# Reshaping a minibinder against a cyanobacterial lipocalin-like protein

Target, a lipocalin-like domain-containing protein from Cyanobacteriota: MSVTKLEKAEADHGFIGIWHIYEMSEWDEDYFNMETQAYIEIQADNSGDFQFGLVSGYIDGYIEQTGDKERLSFTWEGQDEMDEANGSGWLELNGDDDVEGLIGFHMGDRSTFQAKRAS

Starting binder, 85 residues: SAEIERMVALLVQLQEYIAAKLENPSDLSRETAEKLFRKIIKSAADLLRLDPNNAEARRLYEQTKEAYRRFYGEELPDDPEEAAQ

Predicted complex (target, then binder):
């Protein structure tokens, strides 16, 4: 087994960047922007973080194939108000500058979201 | 601490957000609002365990109980675990 070329390891991932959430199925804008503008940030190694309302977490993600589309699936660990929390979610690209996805709590609520690329 | 004061301020804002949504037509269901009030009560109690003399956290705790009574016609227990019974 040979090591893949460095250019494949450095391939641009369409999910990399900062995404501003503008819609969630379970929360309105007044809640999800309550502390800061709601966001998800994805790094080159598919790690990242998010915050909406008083919920925040660190992302551990991986790319997987779902039908004919790619998805960044992730687990997260963080907090909801004063409580430790964790869960899972995913993002899918809808063009270069839009994503849709889901953020869910372990054995708890789930919300879809839509976001635009901020950078 | 500054961290406790920041969280108290955010929870006050959250409590006011919920109360405003319950006063007016909105997509926030009364069931969801009740769950949020119970979470604020628990969070305020946690803050009071960390800082028992925090006047703002105590005020948040009492205000949230009063708001719950106003909207649901019953009193939240002092202990969140009793509320689950």
């Amino acid at each position: 087994m040979s090591v893949t070329k460095l250019e494949k390891a450095e391939a641009d991932h369409g999910f990399i960047g900062i995404w501003h959430i503008y819609e969630m199925s379970e929360w309105d804008e007044d809640y999800f922007n309550m502390e800061t503008q709601a966001y998800i940030e994805i790094q080159a190694d598919n790690s990242g973080d998010f915050q909406f309302g008083l919920v925040s977490g660190y992302i551990d993600g991986y790319i997987e194939q779902t039908g004919d589309k790619e998805r960044l699936s992730f687990t997260w660990e963080g907090q909801d108000e004063m409580d430790e929390a964790n869960g899972s979610g995913w993002l899918e690209l809808n063009g270069d500058d839009d994503v849709e996805g889901l953020i869910g709590f372990h054995m708890g609520d789930r919300s879809t979201f839509q976001a635009k690329r901020a950078s | 601490s500054a961290e406790i004061e920041r969280m108290v301020a955010l929870l006050v804002q959250l409590q006011e957000y919920i109360a405003a949504k319950l006063e007016n037509p909105s997509d926030l269901s009364r069931e969801t609002a009740e769950k949020l009030f119970r979470k604020i009560i628990k969070s305020a109690a946690d803050l009071l365990r960390l800082d028992p003399n925090n006047a703002e956290a105590r005020r948040l705790y009492e205000q949230t109980k009063e708001a719950y009574r106003r909207f649901y016609g019953e009193e939240l227990p002092d202990d969140p675990e009793e509320a689950a019974q």

The target site was strongly acidic. Loop residues E26, D28, E35, D80, E81 and D83, with helical D30, lay among the more hydrophobic Y31, M34, L54 and M82. The binder faced them with its first two helices.

All structures were computed, and every verdict on binding is a prediction from a modelled interface score, not a measurement. Each mutant was compared with the working design, the best so far. Mutated positions always belong to the binder.

## 1. I to Y at position 18

I18, in helix 1, had no lasting target contact. With tyrosine, the modelled interface held level, and the mutation was not kept. Y18 hydrogen-bonded to target E81, but the pose shifted and binder K21 lost its salt bridge to target D30, perhaps cancelling the gain.

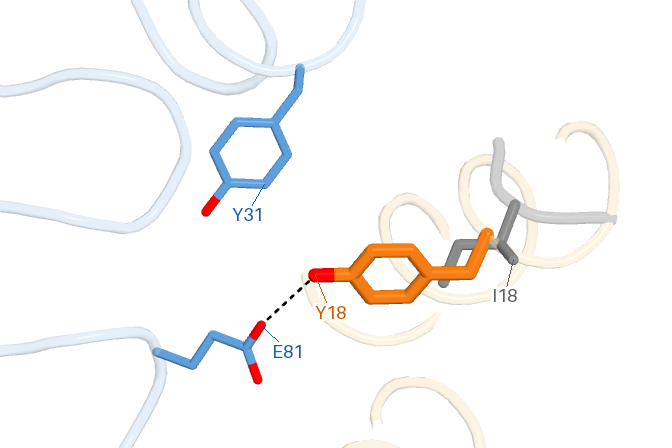
I to Y at position 18 beside target Y31 and E81, with the old side chain gray, the new one orange and target residues blue. Each close-up shows one of several predicted models, with close polar atoms joined by dashes; some don't hold up in repeat predictions, and the text doesn't count them.

## 2. S to V at position 43

S43, in helix 2, hydrogen-bonded to target E81 and lay against M82. The mutant was a far poorer predicted binder. Valine only grazed E81, the pose moved, and binder R6 lost its salt bridge to target E35. A branched, nonpolar side chain probably fitted this spot badly.

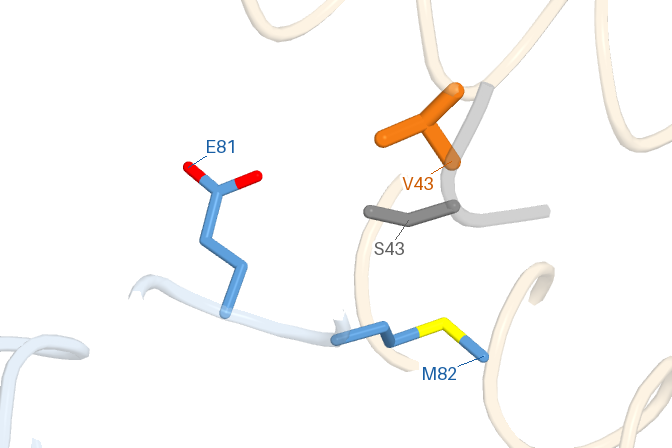
S to V at position 43, with target E81 and M82.

## 3. I to Y at position 18, E to K at 31, D to R at 46

Neither I18 nor helix 2's E31 engaged the target, while D46 sat near the like-charged target D83. The modelled interface deteriorated. R46 formed a salt bridge with D83 and touched M82, Y18 only brushed E81, and K31 found no partner. Lost packing, including binder L47 against target M82, may have outweighed the improved charge pairing.

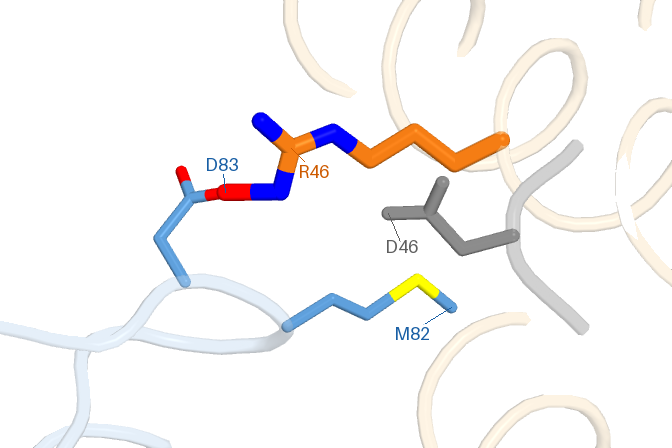
D to R at position 46, with target M82 and D83.

## 4. M to K at position 7

M7, in helix 1, rested against target E81 and M82. This mutant was inferior by the score. K7 retained M82 but formed no salt bridge, and both it and binder L11 lost E81. Here, lysine apparently gave up packing without a compensating charge pair.

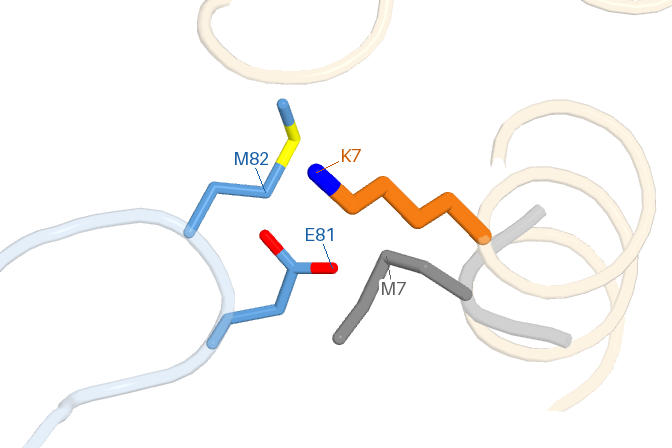
M to K at position 7, with target E81 and M82.

## 5. M to E at position 7, Y to Q at 17, K to M at 39

M7 touched target E81 and M82. Y17, in helix 1, hydrogen-bonded to target D28 and nestled against D30, Y31 and M34, while K39, in helix 2, paired with target D80. The modelled interface deteriorated sharply, leaving no reliable pose. Removing the ring and making the binder more negative were both plausible causes.

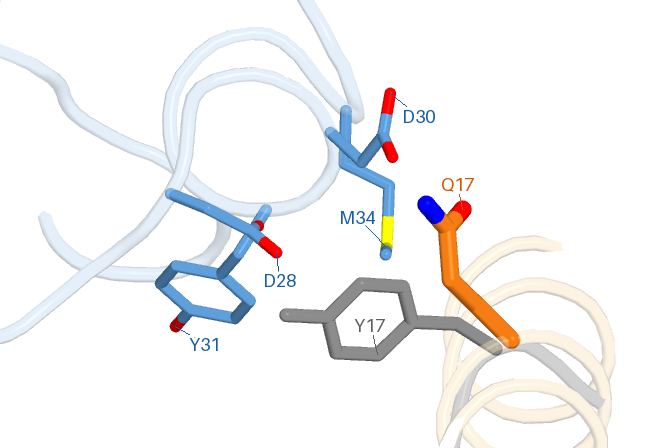
Y to Q at position 17, overlaid on the earlier pose, with target D28, D30, Y31 and M34.

## 6. L to Y at position 14, K to N at 39, S to V at 43

L14, in helix 1, met target Y31 and M34; K39 and S43 held target D80 and E81, respectively. The result was far inferior by the score and could not be placed with confidence. V43, already costly alone, may have sufficed to cause this.

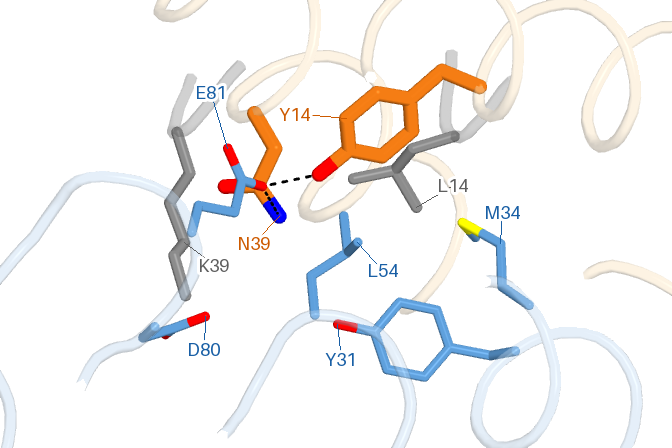
L to Y at position 14 and K to N at 39, with target Y31, M34, L54, D80 and E81.

## 7. K to Y at position 42

K42, in helix 2, formed a salt bridge with target D83. Tyrosine gave a poorer predicted binder. Y42 made no persistent contact, suggesting that the lysine's positive charge had been useful.

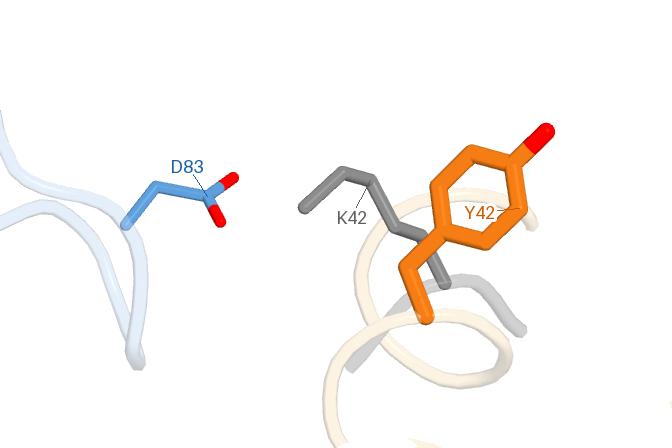
K to Y at position 42, with target D83.

## 8. L to G at position 10

L10, in helix 1, leaned on target E35 and L54. The score was essentially unchanged, and the working design stood. G10 scarcely reached the target, but binder L14 picked up target L54, possibly compensating. Binder S43 also lost its hydrogen bond, so that bond alone seemed insufficient to explain mutant 2.

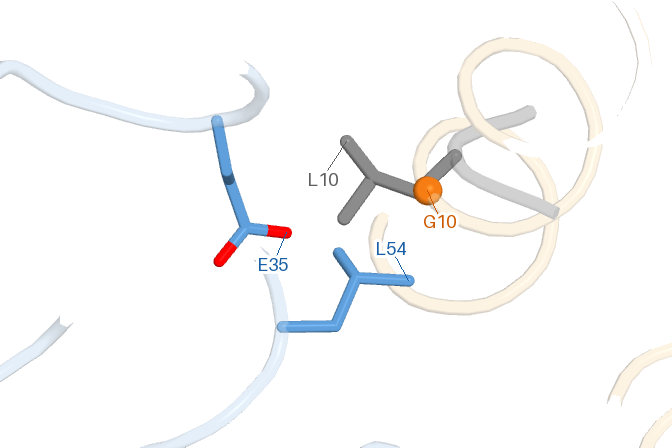
L to G at position 10, with target E35 and L54.

## 9. R to H at position 6, Q to G at 13, L to A at 14

Along helix 1, R6 paired with target E35, Q13 touched M34, and L14 covered Y31 and M34. The modelled interface deteriorated. H6 lost the salt bridge, G13 lost contact, and A14 kept only M34. The smaller side chains probably covered the site less well, though their separate effects were unresolved.

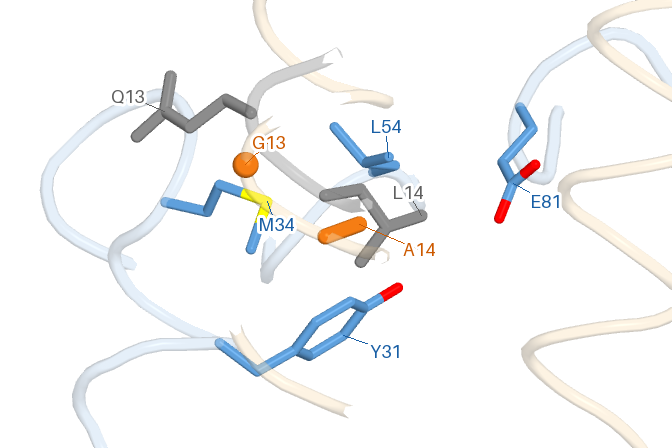
L to A at position 14 and Q to G at 13, with target Y31, M34, L54 and E81.

## 10. Q to G at position 13

Q13 lay against target M34. Changing it alone produced a much poorer predicted binder. G13 no longer met M34, and glycine's flexibility may also have weakened the helix. The contacts did not explain why mutant 9, which included this mutation, suffered less.

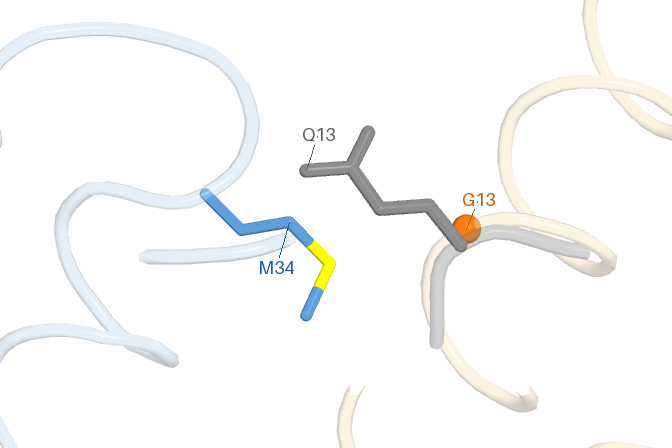
Q to G at position 13, with target M34.

## 11. L to K at position 10, Y to Q at 17, S to R at 43

L10 touched target E35 and L54, Y17 spanned the patch around D28 and Y31, and S43 bonded to E81. The score fell steeply, and no dependable pose emerged. Added positive charge evidently did not suffice; losing the ring or crowding position 43 could have been responsible.

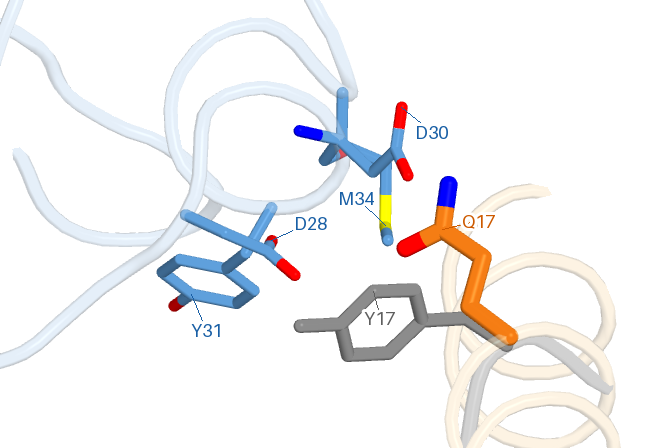
Y to Q at position 17, superimposed on the earlier pose, with target D28, D30, Y31 and M34.

## 12. L to Y at position 14

L14 sat against target Y31 and M34. The mutant was a comparable predicted binder and was not adopted. Y14 kept the same partners, suggesting room for a ring and implicating the helix 2 mutations in mutant 6.

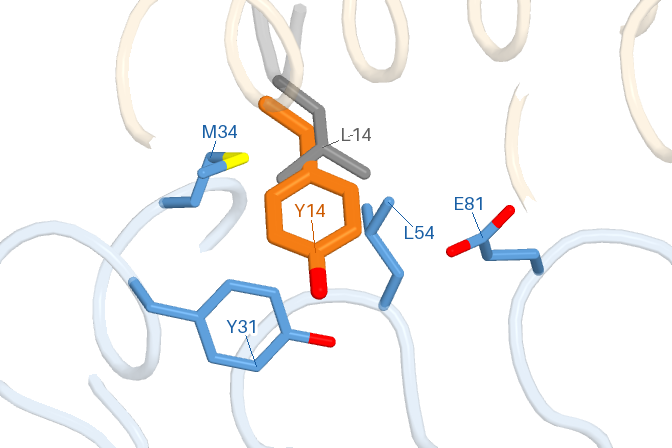
L to Y at position 14, with target Y31, M34, L54 and E81.

## 13. L to E at position 11, K to F at 42, D to L at 46

L11, in helix 1, touched target E81, K42 paired with D83, and D46 lay near that same acid. The combination was inferior by the score. L46 gained target M82, but E11 brought negative charge beside E81 and F42 lost the salt bridge. Those electrostatic costs probably dominated.

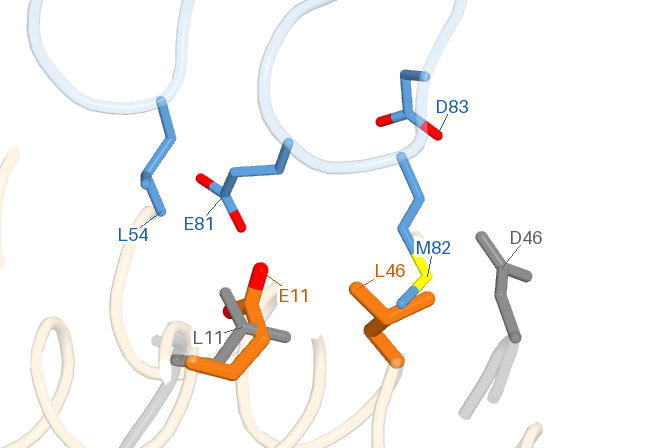
L to E at position 11 and D to L at 46, with target L54, E81, M82 and D83.

## 14. M to K at position 7, Q to L at 15, I to Y at 18

M7 contacted target E81 and M82, whereas Q15 and I18, also in helix 1, had no steady partners. The modelled interface improved, and all three mutations entered the working design. K7 touched M82, Y18 hydrogen-bonded to E81, and L15 stayed clear of the target. Binder L14 gained target E81, and binder K35 paired with target E26. Since K7 alone had hurt and Y18 alone was neutral, the gain presumably came from L15 or from the combination.

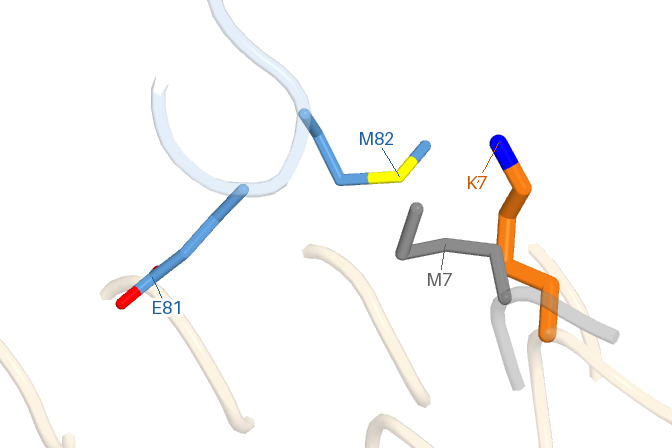
M to K at position 7, with target E81 and M82.

## 15. P to L at position 25

P25, at the end of helix 1, made no regular target contact. This mutant was superior by the score and became the working design. L25 made none either, so contacts did not explain the gain. Replacing proline may have eased the local backbone geometry.

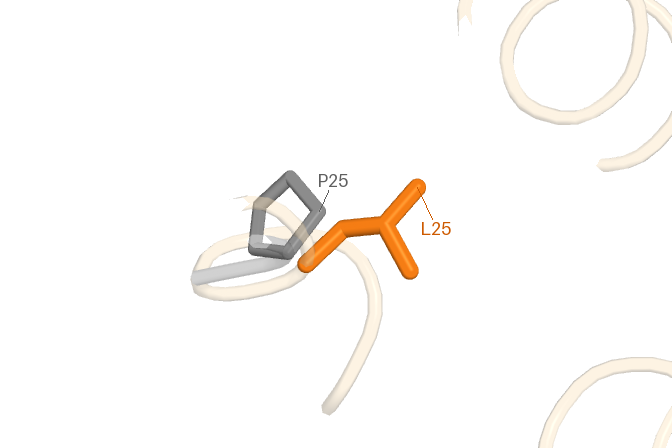
P to L at position 25, with no target residue near enough to draw.

## 16. L to M at position 10, Y to G at 17, K to R at 42

L10 now touched target M34, E35 and L54; Y17 and K42 still held D28 and D83, respectively. The mutant was a far poorer predicted binder, without a trustworthy pose. The other substitutions being conservative, loss of Y17 was the likeliest cause.

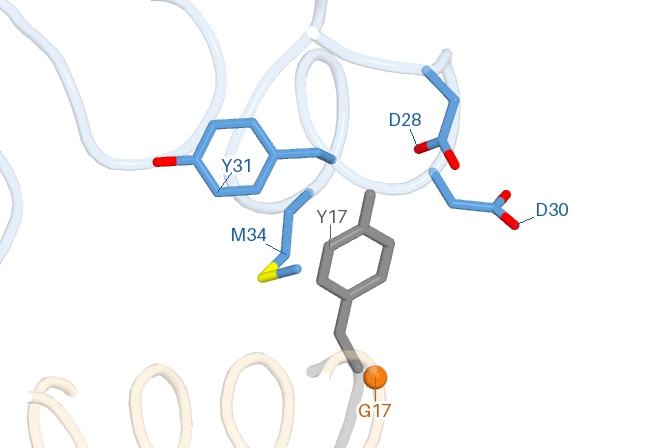
Y to G at position 17, laid over the earlier pose, with target D28, D30, Y31 and M34.

## The final design and its lessons

Mutant 15 was the best overall, carrying K7, L15, Y18 and L25. It was far superior to the start by the score, with a confidently modelled interface.

Final sequence: SAEIERKVALLVQLLEYYAAKLENLSDLSRETAEKLFRKIIKSAADLLRLDPNNAEARRLYEQTKEAYRRFYGEELPDDPEEAAQ

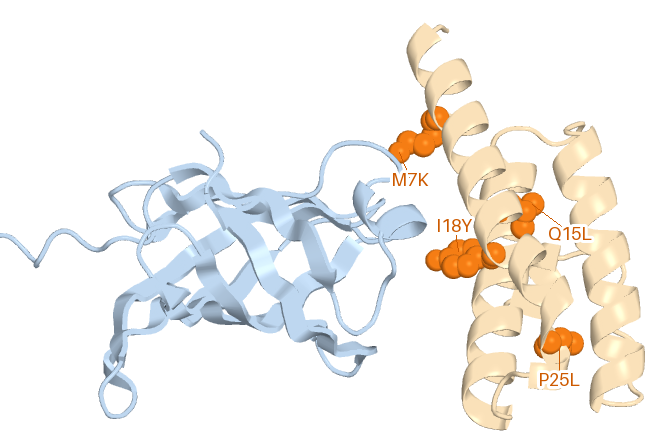
The final complex, with the target pale blue, the binder pale orange and side chains differing from the start as orange spheres.

The predictions favored covering target Y31 and M34 with helix 1: glutamine at binder position 13, leucine or tyrosine at 14, and tyrosine at 17. Every mutant lacking Y17 lost its pose, although none changed it alone. Position 10 tolerated glycine.

Around this patch, the favored design paired binder R6 with target E35, K21 with D28, K35 with E26 and the strand residue D109, and K42 with D83. Of these, only K42 was probed alone. Binder Y18 bonded to target E81, while K7 and L11 met M82. K7, L15 and Y18 were favored as a set, and L25 helped without touching the target.

The predictions argued against glycine at 13, valine at 43, aromatic replacements for K42 and, less certainly, new acids near target E81. Positive charge was no general remedy, even on this acidic surface; it appeared most useful where it reached a partner and left the packing intact.